# Designing a minibinder against exo-alpha-sialidase

The target is exo-alpha-sialidase from Hyphomicrobiales, possibly a single domain of it.

Target sequence: MGEAGNTCPESDKTGSVSRDAGETWSVVGPLPEKLIDLAASAKDTDTIYAATEGGLSVSRDGGQTWETIVDGAPVSLVEVTADGSVYAFVVGRGLVRSAEAALNFAPLSSGLSDRILLHLAVDPTDKDRIFVASHQSDILASTDGGANWTELGR

Starting binder: GPRVLDPGKVKSLEEAKKALEEFKRKKPDAFRQNLELSPEELGGDAPADILIILAKREGEESPKPLVIIFAETEEAEEKAKKAVKELLKVL

A model of the two together, with the target as the first chain:
Amino acid sequence: MGEAGNTCPESDKTGSVSRDAGETWSVVGPLPEKLIDLAASAKDTDTIYAATEGGLSVSRDGGQTWETIVDGAPVSLVEVTADGSVYAFVVGRGLVRSAEAALNFAPLSSGLSDRILLHLAVDPTDKDRIFVASHQSDILASTDGGANWTELGR
Amino acid sequence: GPRVLDPGKVKSLEEAKKALEEFKRKKPDAFRQNLELSPEELGGDAPADILIILAKREGEESPKPLVIIFAETEEAEEKAKKAVKELLKVL
Repeated sequence: MGEAGNTCPESDKTGSVSRDAGETWSVVGPLPEKLIDLAASAKDTDTIYAATEGGLSVSRDGGQTWETIVDGAPVSLVEVTADGSVYAFVVGRGLVRSAEAALNFAPLSSGLSDRILLHLAVDPTDKDRIFVASHQSDILASTDGGANWTELGR
Repeated sequence: GPRVLDPGKVKSLEEAKKALEEFKRKKPDAFRQNLELSPEELGGDAPADILIILAKREGEESPKPLVIIFAETEEAEEKAKKAVKELLKVL
């Protein structure tokens, strides 16, 4: 892999990173499992979260190396909010949350564990207001920090 | 807290371009976008996942992008790299 002019992907779990707007690229990874979703840290541009088919991993070096922080099930979404909270949807287990400083994930209410969530947003002015979207395009909202959910558009 | 523009997960180059134009217009402190392109949208043989992060660092006039691409094939990766360079011309 060190030969000039010839670069091959070593696995479908590696990626490319650029810090100069696409002028130059270097190889990053590998991830432990196939990627599903990515999110950037709110506090540090070198910290990146990867939701994968086998769990959730974090890199603290811009994607070069990865540590698994949630294991044992696919993670379908990862989102980091401006206040430094990390949300992840663990398939079959539901929505979980941690502060970035701790990375100790605790379940939010289990009312969504029978779905697969793809998107999440938190109201920047009220952390208790959370919106999620499922793979079937259902939109649900919470006004109590994820303890209870109401489907919107009904 | 810092102003961050986060359009979330988008699935088209057009949506990504509009989000970057909004970043340029609103000039937030940071921008974070996950772009998931199908083979059809990318013009390649496999999908690609692209994370674009723009943040202003202390003492800098322009945001410095961090871009990460994951794609399963070399063709999709090269197409994603080209798409990123085109998108970032908005800035």

Every structure here is computed, and every binding outcome is a prediction drawn from those structures rather than a measurement.

## The binder's three strands

Does Q33L+I68L, in the binder's first and third strands, favour complex formation?

Result: Complex formation is predicted to be disfavoured. Position 33 has no steady target contact as either glutamine or leucine. L68 keeps the isoleucine's packing against target V17 and I48 and adds V28, while binder F70 and E72 lose their packing on target K13 and D12. Neither mutation can be blamed alone, and the starting design remains the current lead.

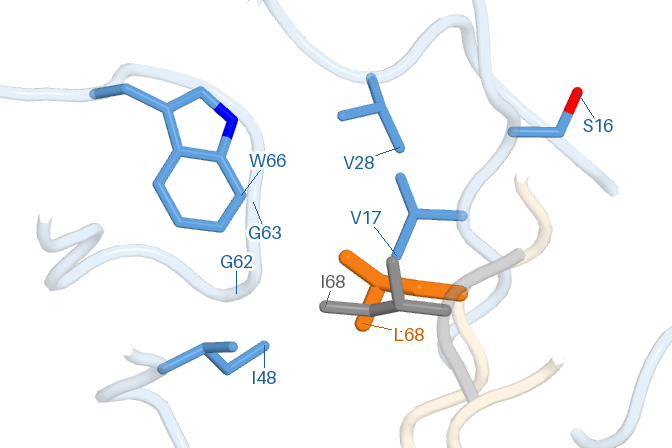
I68L beside target V17, V28 and I48, with the old side chain in gray, the new one in orange and target residues in blue. These views use one predicted model apiece and draw its polar contacts as dashes; a bond that most other predictions lack is treated as absent in the text.

Would E36L+D49N, in the first and second strands, be a step backward?

Result: No, a predicted step forward. Binder E36 sits close to target D37, acid beside acid, and L36 removes that pairing without making a steady contact of its own. N49 packs against target L35 as the aspartate does, but carries no charge. Less repulsion is a plausible explanation, though the two mutations are not tested separately. Both carry forward in the current lead.

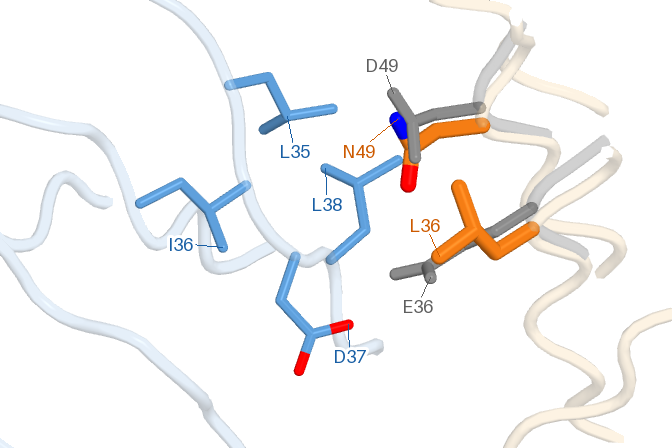
E36L and D49N with target L35, I36, D37 and L38.

## The loops facing the target's charged residues

What would you expect from E72I, in the loop after the third strand?

Result: Expect weaker binding, likely. Binder E72 forms a salt bridge with target K34. Isoleucine cannot pair with a charge, and a new backbone hydrogen bond to target S11 apparently fails to compensate.

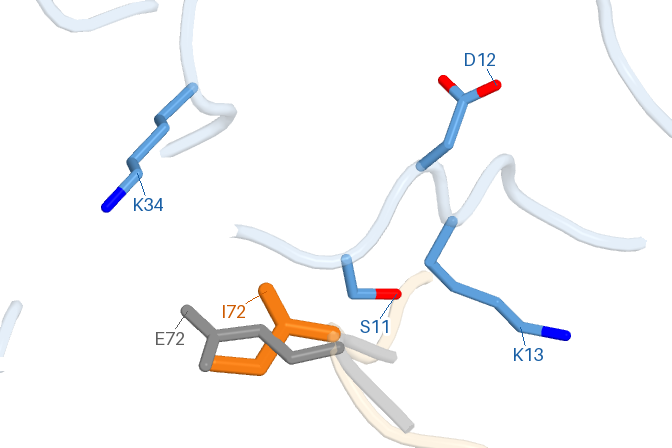
E72I with target S11, D12, K13 and K34.

Would K9D+E72L, changing two loops, make the binder better or worse?

Result: Much worse, by prediction. Binder K9 forms a salt bridge with target D37, hydrogen-bonds to the L118 backbone and packs against H119, whereas D9 only grazes H119. L72 gives up the bridge to target K34. New salt bridges, from binder R32 and E77 to target E79 and K13 respectively, do not rescue the variant. Removing two charge pairs and placing an acid near an acidic patch probably explains the loss.

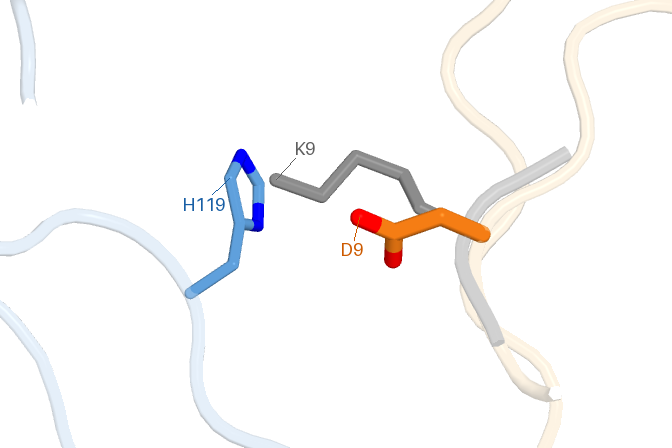
K9D near target H119, with the old binder laid onto the new pose.

## The third strand

Weaker or stronger: the binder with P65R+L66M+V67L+I69E, all in the third strand?

Result: Far weaker in the prediction, with no reliable placement on the target. In the current lead, binder V67 and I69 make backbone hydrogen bonds with target S18 and S16, pairing strand with strand, and both side chains rest against target W25. Binder P65 packs on target A21, and L66 on V17 and R19. A charged glutamate seems ill suited to the tryptophan's face, but any of the four mutations could contribute.

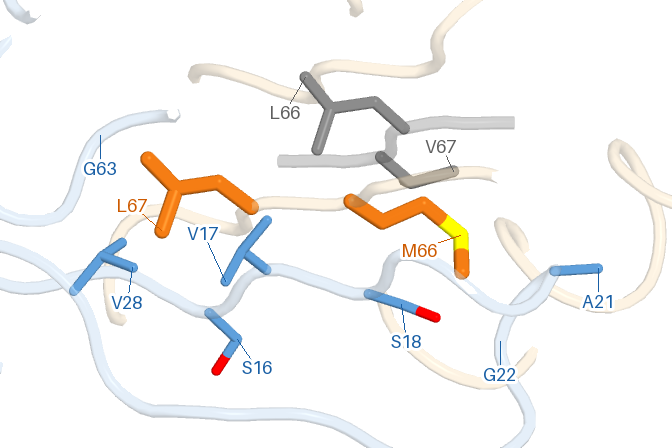
L66M and V67L near target S16, V17, S18 and A21, with the variant laid onto the earlier design's pose.

Should P65V alone be considered a gain-of-binding variant?

Result: Yes, it is predicted to gain binding. Valine packs against target A21 just as proline does, but neighbouring binder K64 gains a hydrogen bond to target T45 and a salt bridge with D46. Binder D6 also no longer sits near the like-charged target E79. Valine suits strands better than proline, so it may let this segment settle more favourably. P65V joins the current lead.

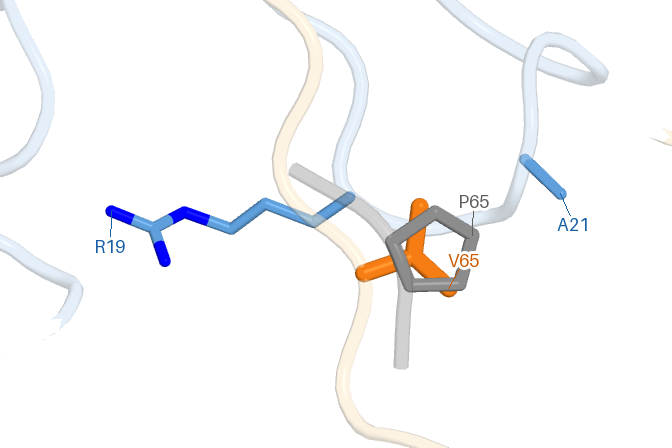
P65V with target R19 and A21.

## The helix and outer contacts

What does R32E+L51M+E74R+L88M, spanning the first two strands and second helix, do to complex formation?

Result: The prediction disfavours it. Binder R32 packs against target A40 and A42, while E32 keeps only A40. M51 trades the leucine's contact with target I48 for L38 and A39, retaining A40. Position 74 stays without a steady contact, and position 88 stays on target A21. Altered packing around target A40 may be responsible, but no mutation is isolated.

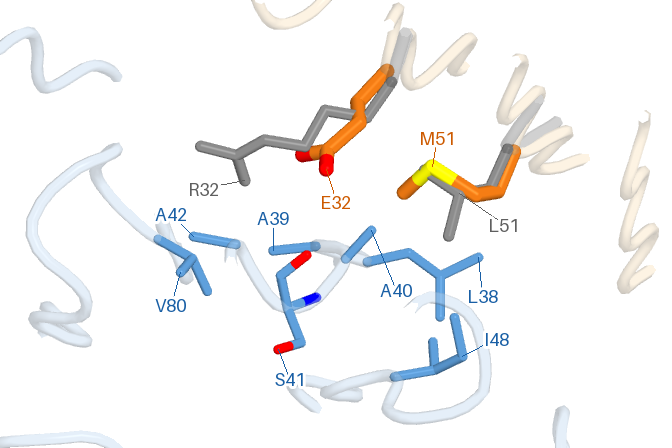
R32E and L51M with target L38, A39, A40, A42 and I48.

Is K11N+L88M, in an early loop and the second helix, a step backward?

Result: No, the prediction is more like standing still. Binder K11 only brushes target H119, so asparagine has little to lose. M88 covers target A21 as leucine does, suggesting that either hydrophobic side chain serves there. Neither mutation is kept.

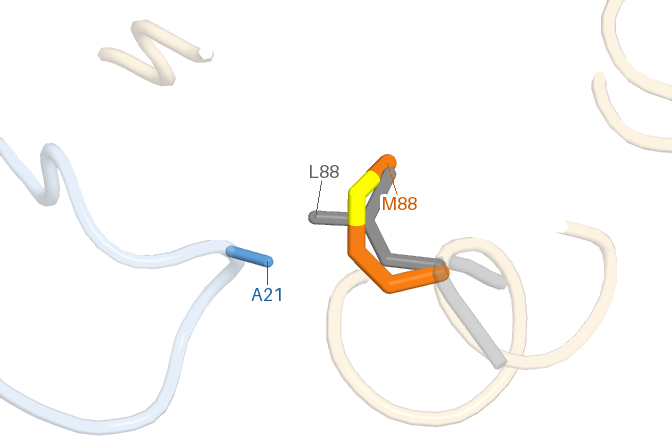
L88M beside target A21.

What would you expect from E74D, in the second helix?

Result: Expect much weaker binding. Binder E74 has no steady target contact, while D74 forms a salt bridge with target K13, as binder E77 now does too. Elsewhere, binder R32, L51 and I53 lose their packing on target A42, A40 and T45, respectively. The binder may shift toward K13 at the expense of those contacts, though they do not clearly explain so large a drop. A new salt bridge is no guarantee of improvement.

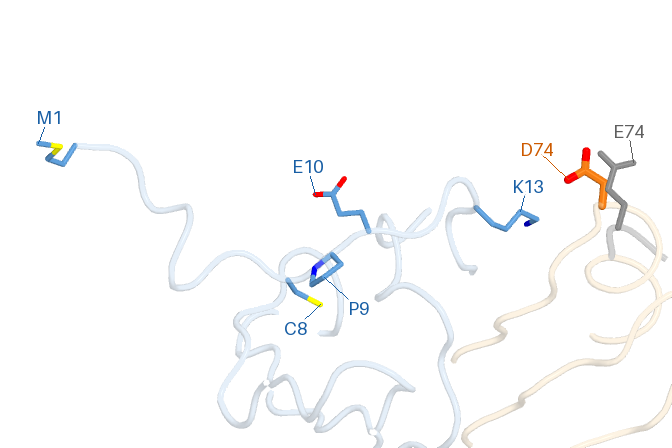
E74D with target C8, P9, E10 and K13.

## Across the binding face

Would K9E+V67A+E74Q+V84S make the binder better or worse?

Result: Predicted to be far worse, and the model finds no dependable binding position. In the current lead, binder K9 bridges target D37 and E79, both of which glutamate would be expected to repel. Binder V67 and V84 pack on target W25 from the third strand and second helix, and smaller residues would cover less of its ring. E74 has no steady contact to lose. The individual costs cannot be separated.

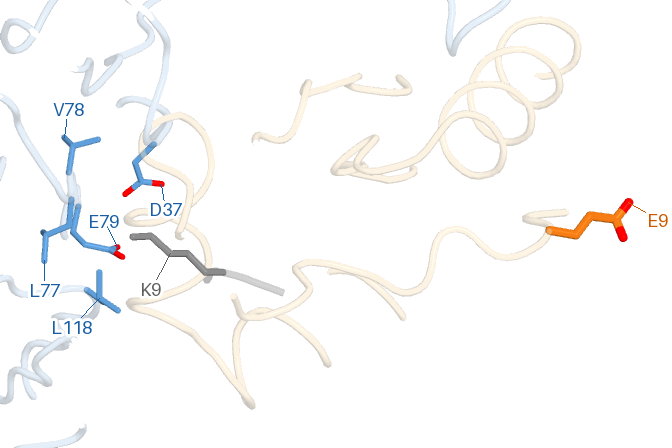
K9E near target D37, E79 and L118, with the variant laid onto the earlier design's pose.

Weaker or stronger: the binder with R32S+L51P+L66Y+E72S?

Result: Much weaker by prediction, again without a trustworthy pose. The mutations touch all three strands and a loop. In the current lead, binder R32 packs on target A40 and A42, L51 on A40 and I48, and L66 on V17 and R19, while E72 pairs with K34. The serines remove reach and charge, tyrosine adds bulk, and proline may disrupt the second strand.

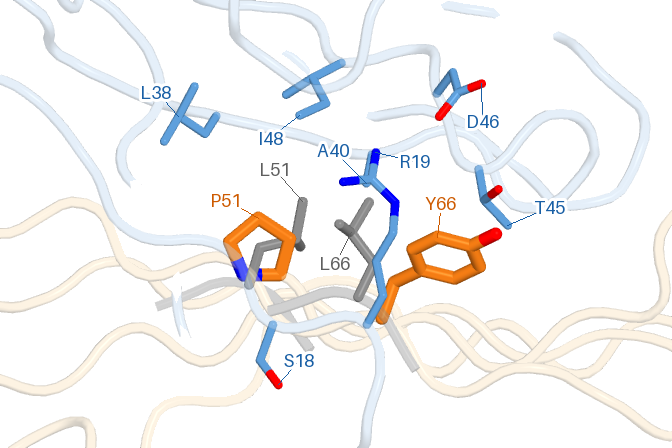
L51P and L66Y with target R19, L38, A40 and I48.

## The acidic patch and the aromatic contact

Should K9R be considered a gain-of-binding variant?

Result: No, its predicted binding is about the same. Arginine in this loop keeps the salt bridges with target D37 and E79 and adds a hydrogen bond to the V78 backbone, while binder F70 loses its packing on target K13. Positive charge seems to matter more than which residue supplies it. The current lead keeps lysine.

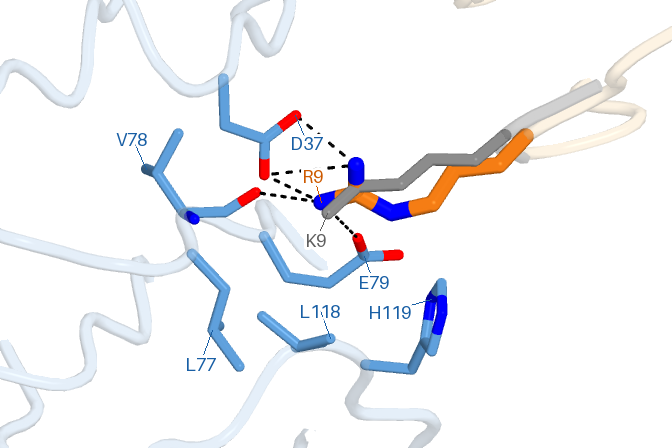
K9R with target D37, V78, E79 and L118.

How does F70Y, in the third strand, affect complex formation?

Result: It is predicted to leave it essentially unaffected. Binder F70 nestles among target K13, T14, G15, L31, L35, L38 and W66. Tyrosine keeps all but L38 and adds hydrogen bonds to target W66 and the G29 backbone. These may merely repay the cost of burying a hydroxyl group. Phenylalanine stays.

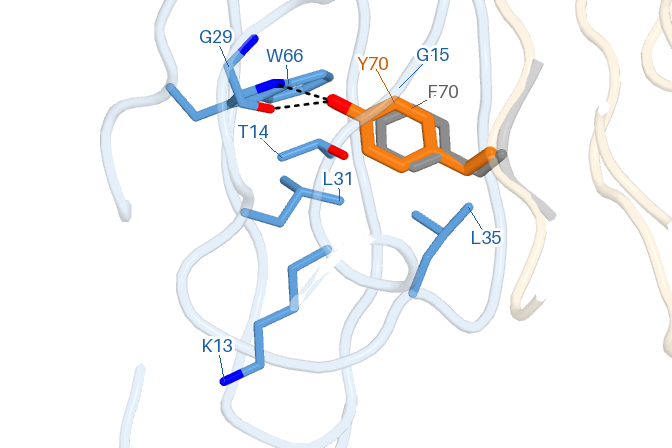
F70Y with target K13, G29, L31, L35 and W66.

## The second and third strands and their surroundings

Would L20I+P47S+A55E+I68L be a step backward?

Result: No, the model predicts a step forward. Binder positions 20, in the first helix, and 47, in a loop, make no steady target contact before or after. In the second strand, A55 scarcely reaches target T45, whereas E55 hydrogen-bonds to it, and binder K64 loses its own bond to that threonine. L68 keeps target I48 and exchanges V17 for L38 and W66.

The new bond and repacking may both help, but I68L also appears in the weaker first variant, so it cannot be called beneficial by itself. All four mutations enter the current lead.

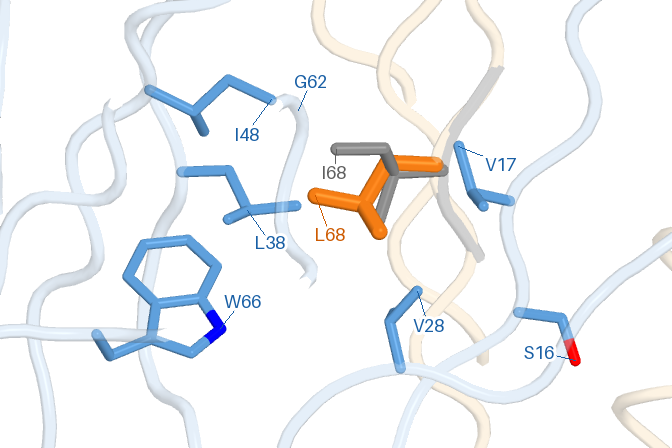
I68L with target V17, L38, I48 and W66.

What would you expect from N49F+L66Y+I69L+T73Y?

Result: Expect far weaker binding. In the second strand, F49 adds target I36 to the contact with L35. In the third, Y66 extends beyond target V17 to R19, T45 and G62, and L69 preserves the contacts with target S16 and W25. Loop position 73 still has no steady contact.

However, binder N34 loses its hydrogen bonds to target D37 and the L38 backbone, and binder R32 leaves target A40. The bulkier residues may displace the first strand, though no single mutation can be blamed.

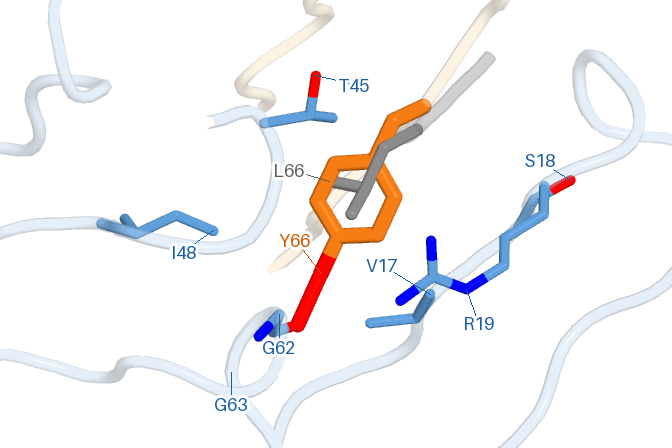
L66Y with target V17, R19, T45 and G62.

## What this target wants

The best design carries L20I+E36L+P47S+D49N+A55E+P65V+I68L. Its modelled interface is confident, and it is predicted to bind far better than the starting design.

Final binder: GPRVLDPGKVKSLEEAKKAIEEFKRKKPDAFRQNLLLSPEELGGDASANILIILEKREGEESPKVLVLIFAETEEAEEKAKKAVKELLKVL

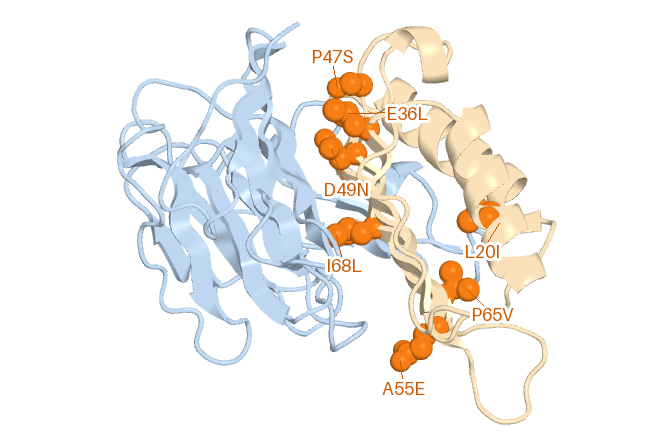
The final complex, with the target in pale blue, the binder in pale orange and side chains that differ from the start as orange spheres.

The predictions favour a binder strand paired with target S16 and S18 through the backbones of I69 and V67. These two side chains, with binder K81 and V84, cover target W25. Binder position 70 accepts either phenylalanine or tyrosine, and valine beats proline at 65. Hydrophobic residues at binder positions 51, 53 and 68 cover the target surface around L38, A40 and I48.

Around that core, the predictions favour lysine or arginine at binder position 9, facing target D37, and glutamate over isoleucine at 72. The best design also has neutral residues at 36 and 49, and hydrogen bonds from R32, N34 and E55, though none of these is tested alone.

The models argue against acids facing target D37, aspartate at binder position 74, and combinations that shrink or charge the side chains on target W25. Above all, they disfavour new contacts that come at the cost of the existing fit around target D37 to A42.